# Swapping side chains in an antibody against C. elegans EXOS-1

The target is exosome complex component CSL4 homolog (exos-1) from Caenorhabditis elegans.

Target sequence (residues written without a prefix): MLAETLVAPGDKVLDAIGEYRMGKGLYEANRRIFASVAGFVNVYGFRDKSDNLVQVIEVRRSEDQLDNELLPFHGAIVTAKVMAVGLRFAKCDIISIGDKVYKKRFSALLPKKKLRPLEPELSEPFKNFVRPNDYILAKVCEDAEIKDKFVLSIAEDELGVVLCRGRFGEPMQKVDWNTVVSTRTGKTEPRKMAKVPQKCTLPTQSVA

Starting antibody Fv (heavy chain H: and light chain L:, each numbered sequentially): VH: EVQLVQSGAEVKKPGESLKISCKASGYSFTSYWIGWVRQMPGKGLEWMGIIYPGESDTNYAGKFKDQVTISADKSISTAYLQWSSLKASDTAMYYCARYYEHYYNYFDYWGQGTLVTVSS VL: DIQMTQSPSSLSASVGDRVTITCRASQDIISYLNWYQQKPGKAPKLLIYAASSLEEGVPSRFSGSGSGTDFTFTISSLQPEDIATYYCQQEYEIPHTFGQGTKVEIK

In silico complex, binder last:
Amino acid sequence: MLAETLVAPGDKVLDAIGEYRMGKGLYEANRRIFASVAGFVNVYGFRDKSDNLVQVIEVRRSEDQLDNELLPFHGAIVTAKVMAVGLRFAKCDIISIGDKVYKKRFSALLPKKKLRPLEPELSEPFKNFVRPNDYILAKVCEDAEIKDKFVLSIAEDELGVVLCRGRFGEPMQKVDWNTVVSTRTGKTEPRKMAKVPQKCTLPTQSVA
Amino acid sequence: EVQLVQSGAEVKKPGESLKISCKASGYSFTSYWIGWVRQMPGKGLEWMGIIYPGESDTNYAGKFKDQVTISADKSISTAYLQWSSLKASDTAMYYCARYYEHYYNYFDYWGQGTLVTVSS
Amino acid sequence: DIQMTQSPSSLSASVGDRVTITCRASQDIISYLNWYQQKPGKAPKLLIYAASSLEEGVPSRFSGSGSGTDFTFTISSLQPEDIATYYCQQEYEIPHTFGQGTKVEIK
């Protein structure tokens, strides 16, 4: 089950927790992950005590809407949905800041030059990094030229795609930092995946 | 203020080469995409491809990839559409247009068009 | 590629009539849709972007609506200078394809 998909209690969300930390509304049985409440799947970034950005997966109830008084701010780690991929920008909606899901989405731009920390990739298409309906962890940036939209970056290794679908709407599995594979077709697709630090072995934690 | 002025009509034979131009003025040439749009006689508009002159970045629609070359010369603020070997099916009106790319994307200023006729 | 299908392909109406043109996308394009006007012998001109946002200088009799796959372009009161072919264009993914056009004529 992928983000924005309504799940019911007992629905399987993941075949394995993988690199995610298990959040609210989920439980593990027979090494598989299931929804414990009705709601929507969400993934957000959480800074642990060692300043590592861990990826938390949860099921979010619709009545758990959050305060929109806190606008996305420079340096904030947000979860955004890629809405469309243009030429030099991807169009995104900011969904949440940390574990706080907004009532209204904020429009944002992800510039091609903000996909990696080094040199622009002039000939490489945007599709090799992100695609429509991907969920990304991103940092809110300032931009002198863009005044009416938020600007996002996934240039840092810990930022990037955290949840995505294949061309048939199926869940995709991470192969490495640049590649996902369809469990349905066995075919791979390029993505810039958000990296999890190698020493990040999360303890099993029940969050109710 | 913003103007795109295209080169004049062309009459050619199959197999000949051709390069048509689109000269921009009234704005920063290197800061906007320029696109090319084909309109075959009596037909609709077809998105061919675009170029970002500041970085020489190009993107083509699949049917036009390897069929035409889009290029630009920053020193004279001019974009080009080029064929190495024309076909009769290339007979059409060709427009250049400035492509605004931000959150929303659209052609905001258009050239007057260049009619290309290819006949044996 | 995303196919854009306009309906009707042509129409005739009287001055003052309300004219409606539809555009259907082959997949969900949210609201990333533009409308252009091309008068006979002239280059196209942008009228509407973002499905419903009127370009500066465009008369208020022109409007657009819709989201997802189904979009509507409306001329509230047709004028003689509105004789043209109207095109929708998606800008959701490259190539940013056009619809086939709708030719509007005065009776």

Every structure and binding effect here is a computer prediction, not a measurement.

## Round 1: H:Y99→L

Problem: Real talk, is H:Y99→L in CDR-H3 bad news for binding?

Solution: Probably yes, predicted binding seems to suffer. Leucine replaces an aromatic ring with a smaller, branched side chain. Neither version can be placed reliably on the target, so contacts offer no explanation. The starting design remains the parent sequence, the best so far.

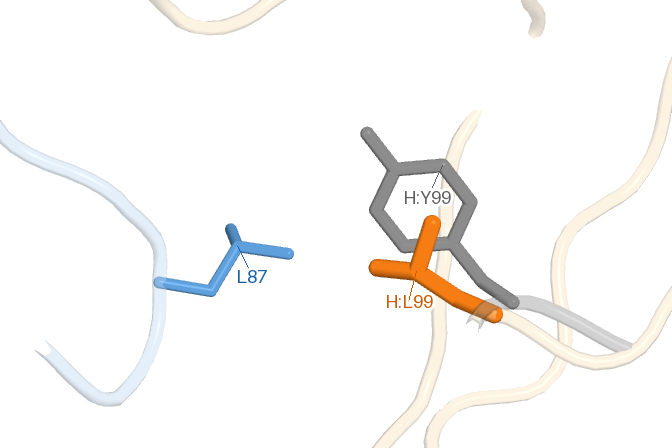
H:Y99→L near target L87, with the old side chain in gray, the new one in orange and the target in blue. Each close-up shows one of several predicted models, with close polar atoms joined by dashes; the discussion ignores those that don't recur across predictions.

## Round 2: H:E101→Y

Problem: If we make H:E101→Y, also in CDR-H3, do we lose affinity?

Solution: Probably yes, modelled affinity appears to fall. A negative charge gives way to a bulky neutral ring, but the binding geometry is uncertain both before and after. The parent sequence stays.

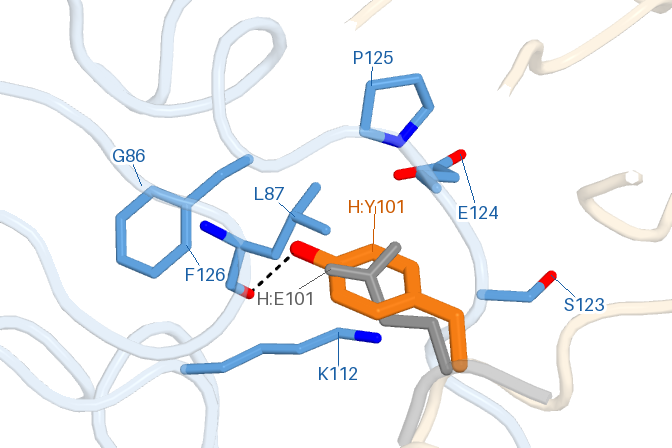
H:E101→Y, with the old binder overlaid on the new pose, beside target G86, L87, K112 and S123 through F126.

## Round 3: H:Y99→W

Problem: Suppose H:Y99→W is introduced. What happens to binding?

Solution: Little change is predicted. Tryptophan offers a larger aromatic surface, yet the antibody still finds no convincing placement. We keep the parent sequence.

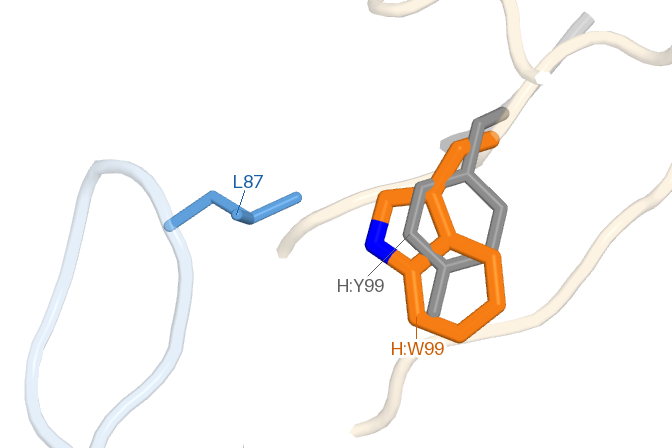
H:Y99→W beside target L87.

## Round 4: H:Y99→F

Problem: Is H:Y99→F bad news for binding?

Solution: No, good news: predicted binding rises sharply. The complex now has a credible geometry, although H:F99 makes no consistent contact with the target in it, so direct contacts don't explain the gain.

Phenylalanine is tyrosine without the hydroxyl. Since neither leucine nor tryptophan helps, a nonpolar ring of this size may be what settles CDR-H3. The swap enters the parent sequence.

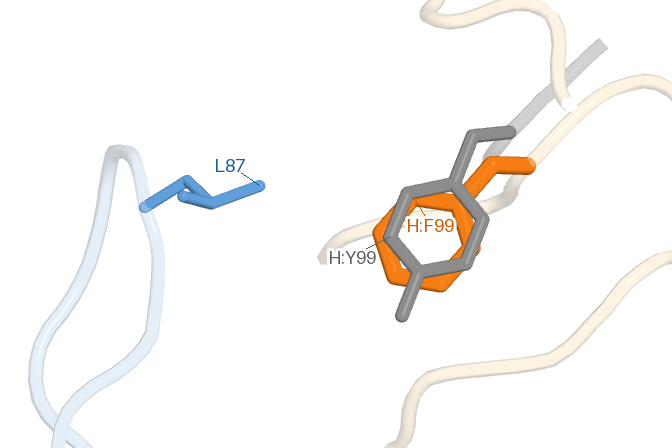
H:Y99→F beside target L87.

## Round 5: H:E55→D + H:H102→N

Problem: If we make H:E55→D + H:H102→N, do we lose affinity?

Solution: No, we are predicted to gain it. In CDR-H2, H:E55 rests against target L122, whereas the shorter H:D55 forms a salt bridge with target R88. In CDR-H3, H:H102 lies against target L109 and K149 and hydrogen-bonds to D148, while H:N102 only grazes target K91, L109 and K149.

The new charge pair may outweigh the lost packing, but the swaps arrive together, so neither can claim the credit. Both carry forward.

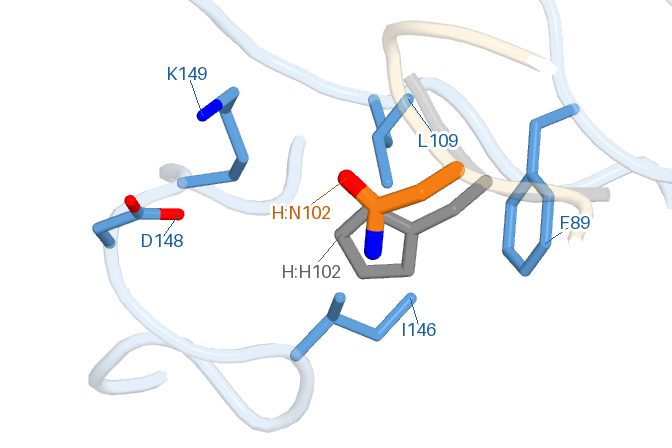
H:H102→N among target F89, L109, I146, D148 and K149.

## Round 6: L:E91→D

Problem: Suppose L:E91→D goes into CDR-L3. What happens to binding?

Solution: It is expected to weaken greatly. L:E91 forms a salt bridge with target K91, and with aspartate the antibody no longer has a dependable placement. The charge is unchanged but the side chain is one carbon shorter, which suggests that reach matters here. Glutamate stays.

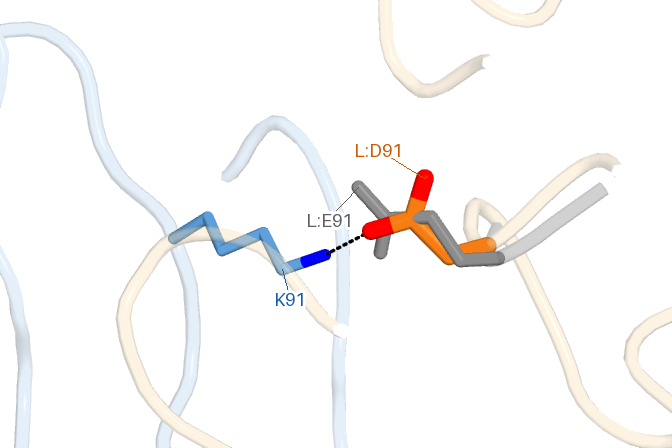
L:E91→D beside target K91.

## Round 7: H:N105→T

Problem: Real talk, does H:N105→T in CDR-H3 hurt binding?

Solution: Yes, predicted binding suffers badly. H:N105 only brushes target K91, yet threonine leaves the whole arrangement uncertain. Threonine branches right next to the backbone and may crowd the loop or shift its shape. The swap is dropped.

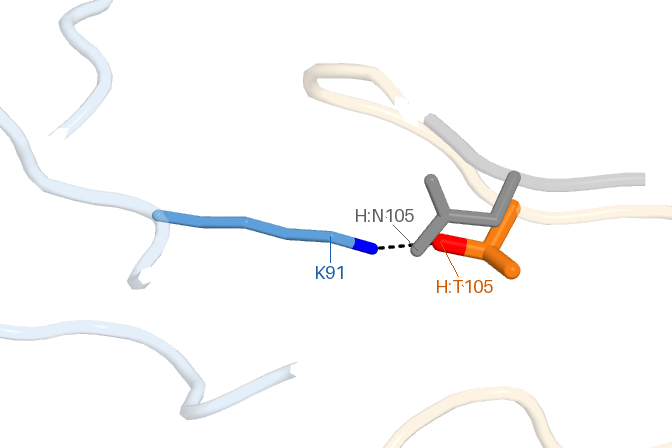
H:N105→T beside target K91.

## Round 8: H:N59→W

Problem: If we make H:N59→W in CDR-H2, do we lose affinity?

Solution: Yes, computed affinity falls. Asparagine skims target L87, while tryptophan presses against it. Elsewhere, H:D57 gains a salt bridge with target R88, and L:E91 gains a backbone hydrogen bond to target K91.

These added contacts don't explain the decline. Perhaps replacing a small polar side chain with a larger, greasier one costs more than it returns. The parent sequence stands.

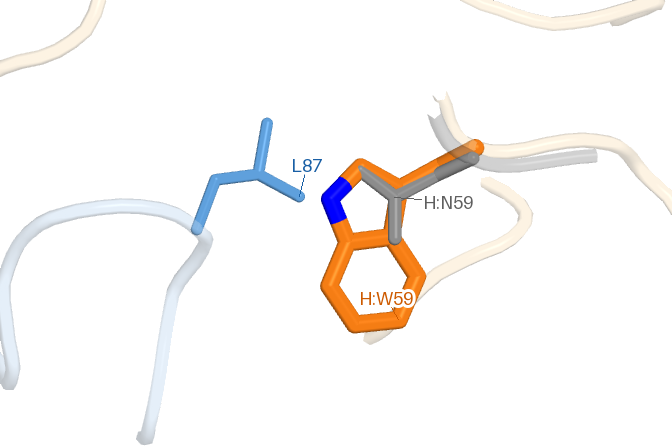
H:N59→W beside target L87.

## Round 9: H:F99→T + H:N102→H

Problem: Suppose H:F99→T + H:N102→H are introduced together. How does binding respond?

Solution: It is predicted to weaken sharply, and the antibody sits differently on the target. In the parent sequence, H:F99 now leans on target L87, but H:T99 holds no lasting contact. The restored H:H102 settles against target F89, replacing asparagine's faint contacts with K91, L109 and K149.

Losing the ring is a plausible cause given round 4, though this pair cannot separate the two effects. Neither swap is kept.

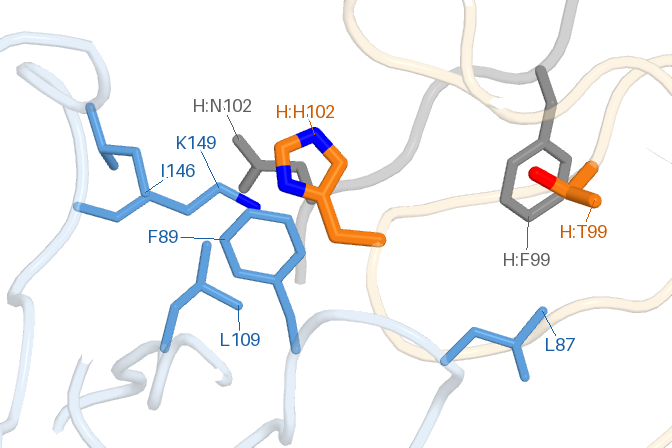
H:F99→T + H:N102→H with target L87, F89, L109, I146 and K149.

## Round 10: H:N105→S

Problem: Is H:N105→S bad news for binding?

Solution: No, modelled binding rises. Serine turns asparagine's glancing contact with target K91 into a hydrogen bond. Meanwhile, H:D57 gains a salt bridge with target R88, and H:Y103 loses its packing against target L109.

Threonine also has a hydroxyl and fares far worse, so the advantage may lie in offering one on a small, unbranched side chain. Serine joins the parent sequence.

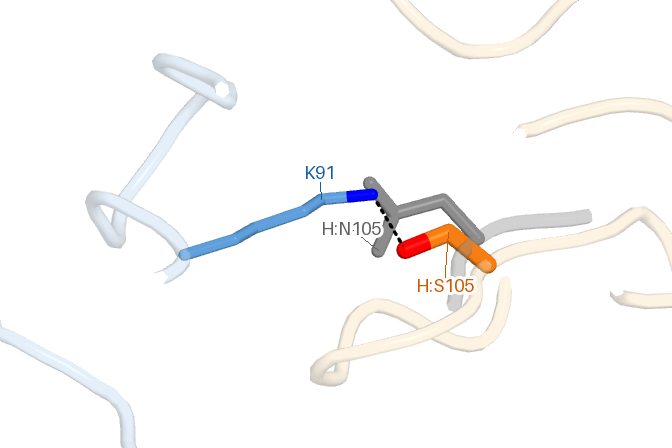
H:N105→S beside target K91.

## Round 11: H:N59→I

Problem: If we make H:N59→I, do we lose affinity?

Solution: Yes, predicted affinity falls steeply. H:N59 sits at the edge of target L87, a seemingly natural partner for isoleucine, yet the variant has no trustworthy binding geometry. Taken with tryptophan, this hints that asparagine's polarity or shape matters more than added hydrophobic surface. The parent sequence is unchanged.

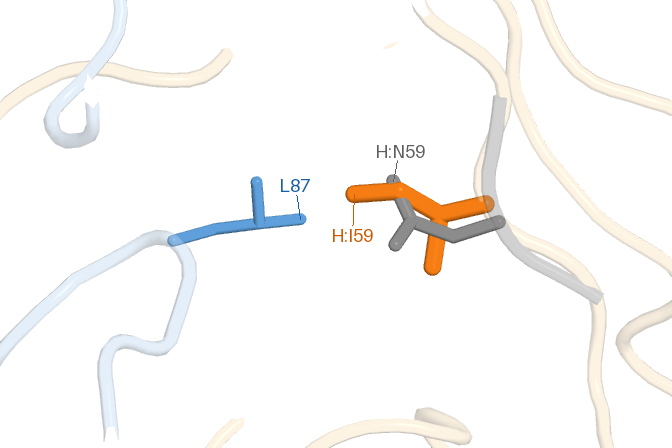
H:N59→I near target L87, with the old binder overlaid on the new pose.

## Round 12: H:N59→F

Problem: Suppose we try H:N59→F. What happens to binding?

Solution: It is expected to become much weaker. In place of asparagine's light touch on target L87, we get a complex that cannot be modelled with confidence. A flat ring fares poorly just as a branched chain does, supporting the idea that this spot dislikes hydrophobic bulk. Asparagine stays.

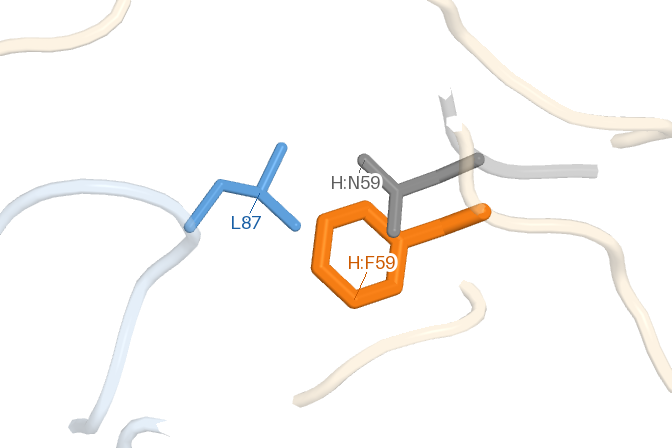
H:N59→F beside target L87.

## Round 13: L:H96→F

Problem: Real talk, is L:H96→F in CDR-L3 bad news for binding?

Solution: No, the prediction is neutral news. Histidine hardly reaches target L87, while phenylalanine nestles against it. H:N59 also closes in on that leucine, and H:E101 gains a hydrogen bond to the backbone of target F89, but H:Y103 loses its packing against target K149. The gains and losses may cancel, and the parent sequence stays.

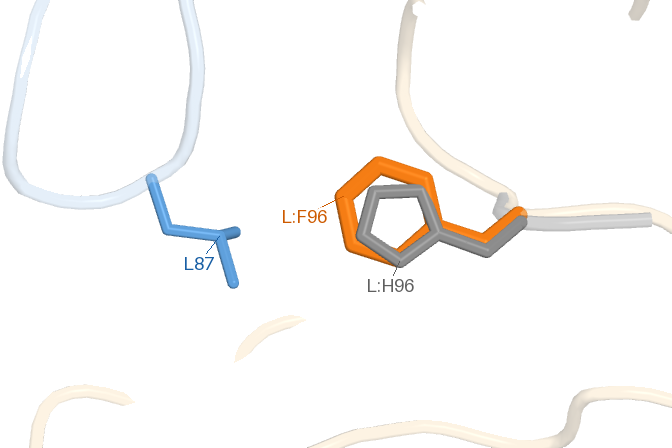
L:H96→F beside target L87.

## Round 14: L:H96→Y

Problem: If we make L:H96→Y, do we lose affinity?

Solution: No, computed affinity improves. Tyrosine turns histidine's marginal contact with target L87 into real packing, with no contacts lost elsewhere. Phenylalanine reaches the same leucine without a net benefit, so the hydroxyl presumably matters, although no hydrogen bond to the target accounts for it. Tyrosine enters the parent sequence.

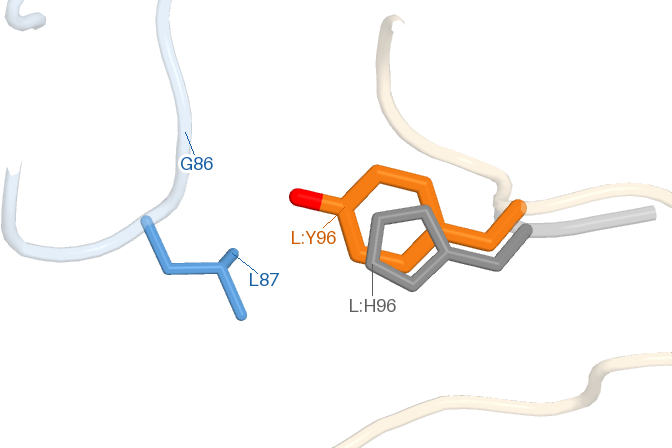
L:H96→Y beside target G86 and L87.

## Round 15: H:Y103→W

Problem: Suppose H:Y103→W goes into CDR-H3. What happens to binding?

Solution: It is predicted to weaken greatly. Tryptophan keeps tyrosine's backbone hydrogen bond to target K91 and its packing against K91, S107 and K149, and it adds L109. However, the hydrogen bond to target D93 disappears.

The neighbors change too. H:E101 stops resting on target R88, and the hydrogen bonds from H:N102 to target D148 and from H:S105 to target K91 are lost. In exchange, H:N102 gains a backbone hydrogen bond to target K91, L:Y92 a hydrogen bond to target N133, and L:E93 a salt bridge with target R131. The larger ring seems to disturb a polar network that these additions cannot replace. Tyrosine stays.

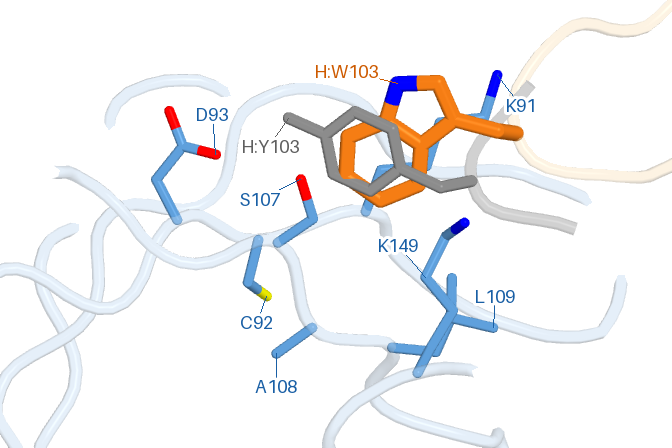
H:Y103→W among target K91, C92, D93, S107, A108, L109 and K149.

## The best design

The round 14 design ranks highest, with far better predicted binding than the start and a confidently modelled interface. It carries H:E55→D + H:Y99→F + H:H102→N + H:N105→S + L:H96→Y.

Final sequence: VH: EVQLVQSGAEVKKPGESLKISCKASGYSFTSYWIGWVRQMPGKGLEWMGIIYPGDSDTNYAGKFKDQVTISADKSISTAYLQWSSLKASDTAMYYCARFYENYYSYFDYWGQGTLVTVSS VL: DIQMTQSPSSLSASVGDRVTITCRASQDIISYLNWYQQKPGKAPKLLIYAASSLEEGVPSRFSGSGSGTDFTFTISSLQPEDIATYYCQQEYEIPYTFGQGTKVEIK

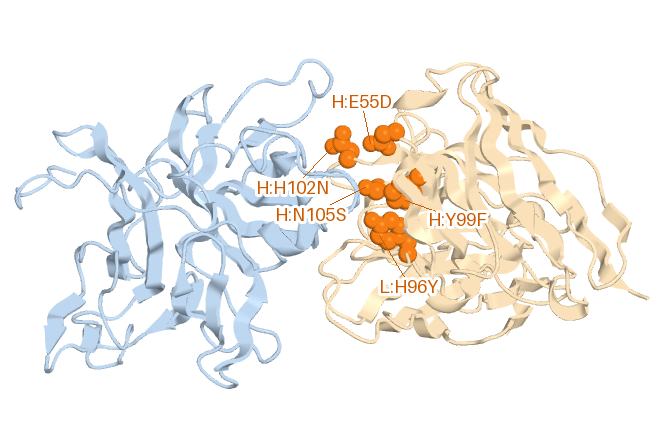
The final complex, with the target in pale blue, the binder in pale orange and side chains that differ from the start as orange spheres.

## What this target wants

The predictions favor a hydrophobic, largely aromatic cradle around the target's loop residue L87, built from H:W33, H:I50, H:F99, L:I94 and L:Y96. Next door, target R88 pairs with acidic H:D55 and lies against H:W33 and H:Y52, while H:E101 hydrogen-bonds to the target backbone from L87 to F89. Further out, L:I30, L:Y32 and L:Y92 cover the nonpolar target residues M83, A84 and P132.

Around the target's strand residue K91, the models favor precisely sized polar partners: a full-length glutamate at L:E91, a small hydroxyl at H:S105, and a tyrosine at H:Y103 that also reaches target D93. Nearby, H:N102 hydrogen-bonds to target D148.

They argue against shortening L:E91, putting threonine at H:105, enlarging H:Y103 to tryptophan, adding hydrophobic bulk at H:N59 or giving up the plain ring of H:F99. Extra contacts alone do not guarantee better predicted binding, and a single hydroxyl or carbon can change the outcome dramatically.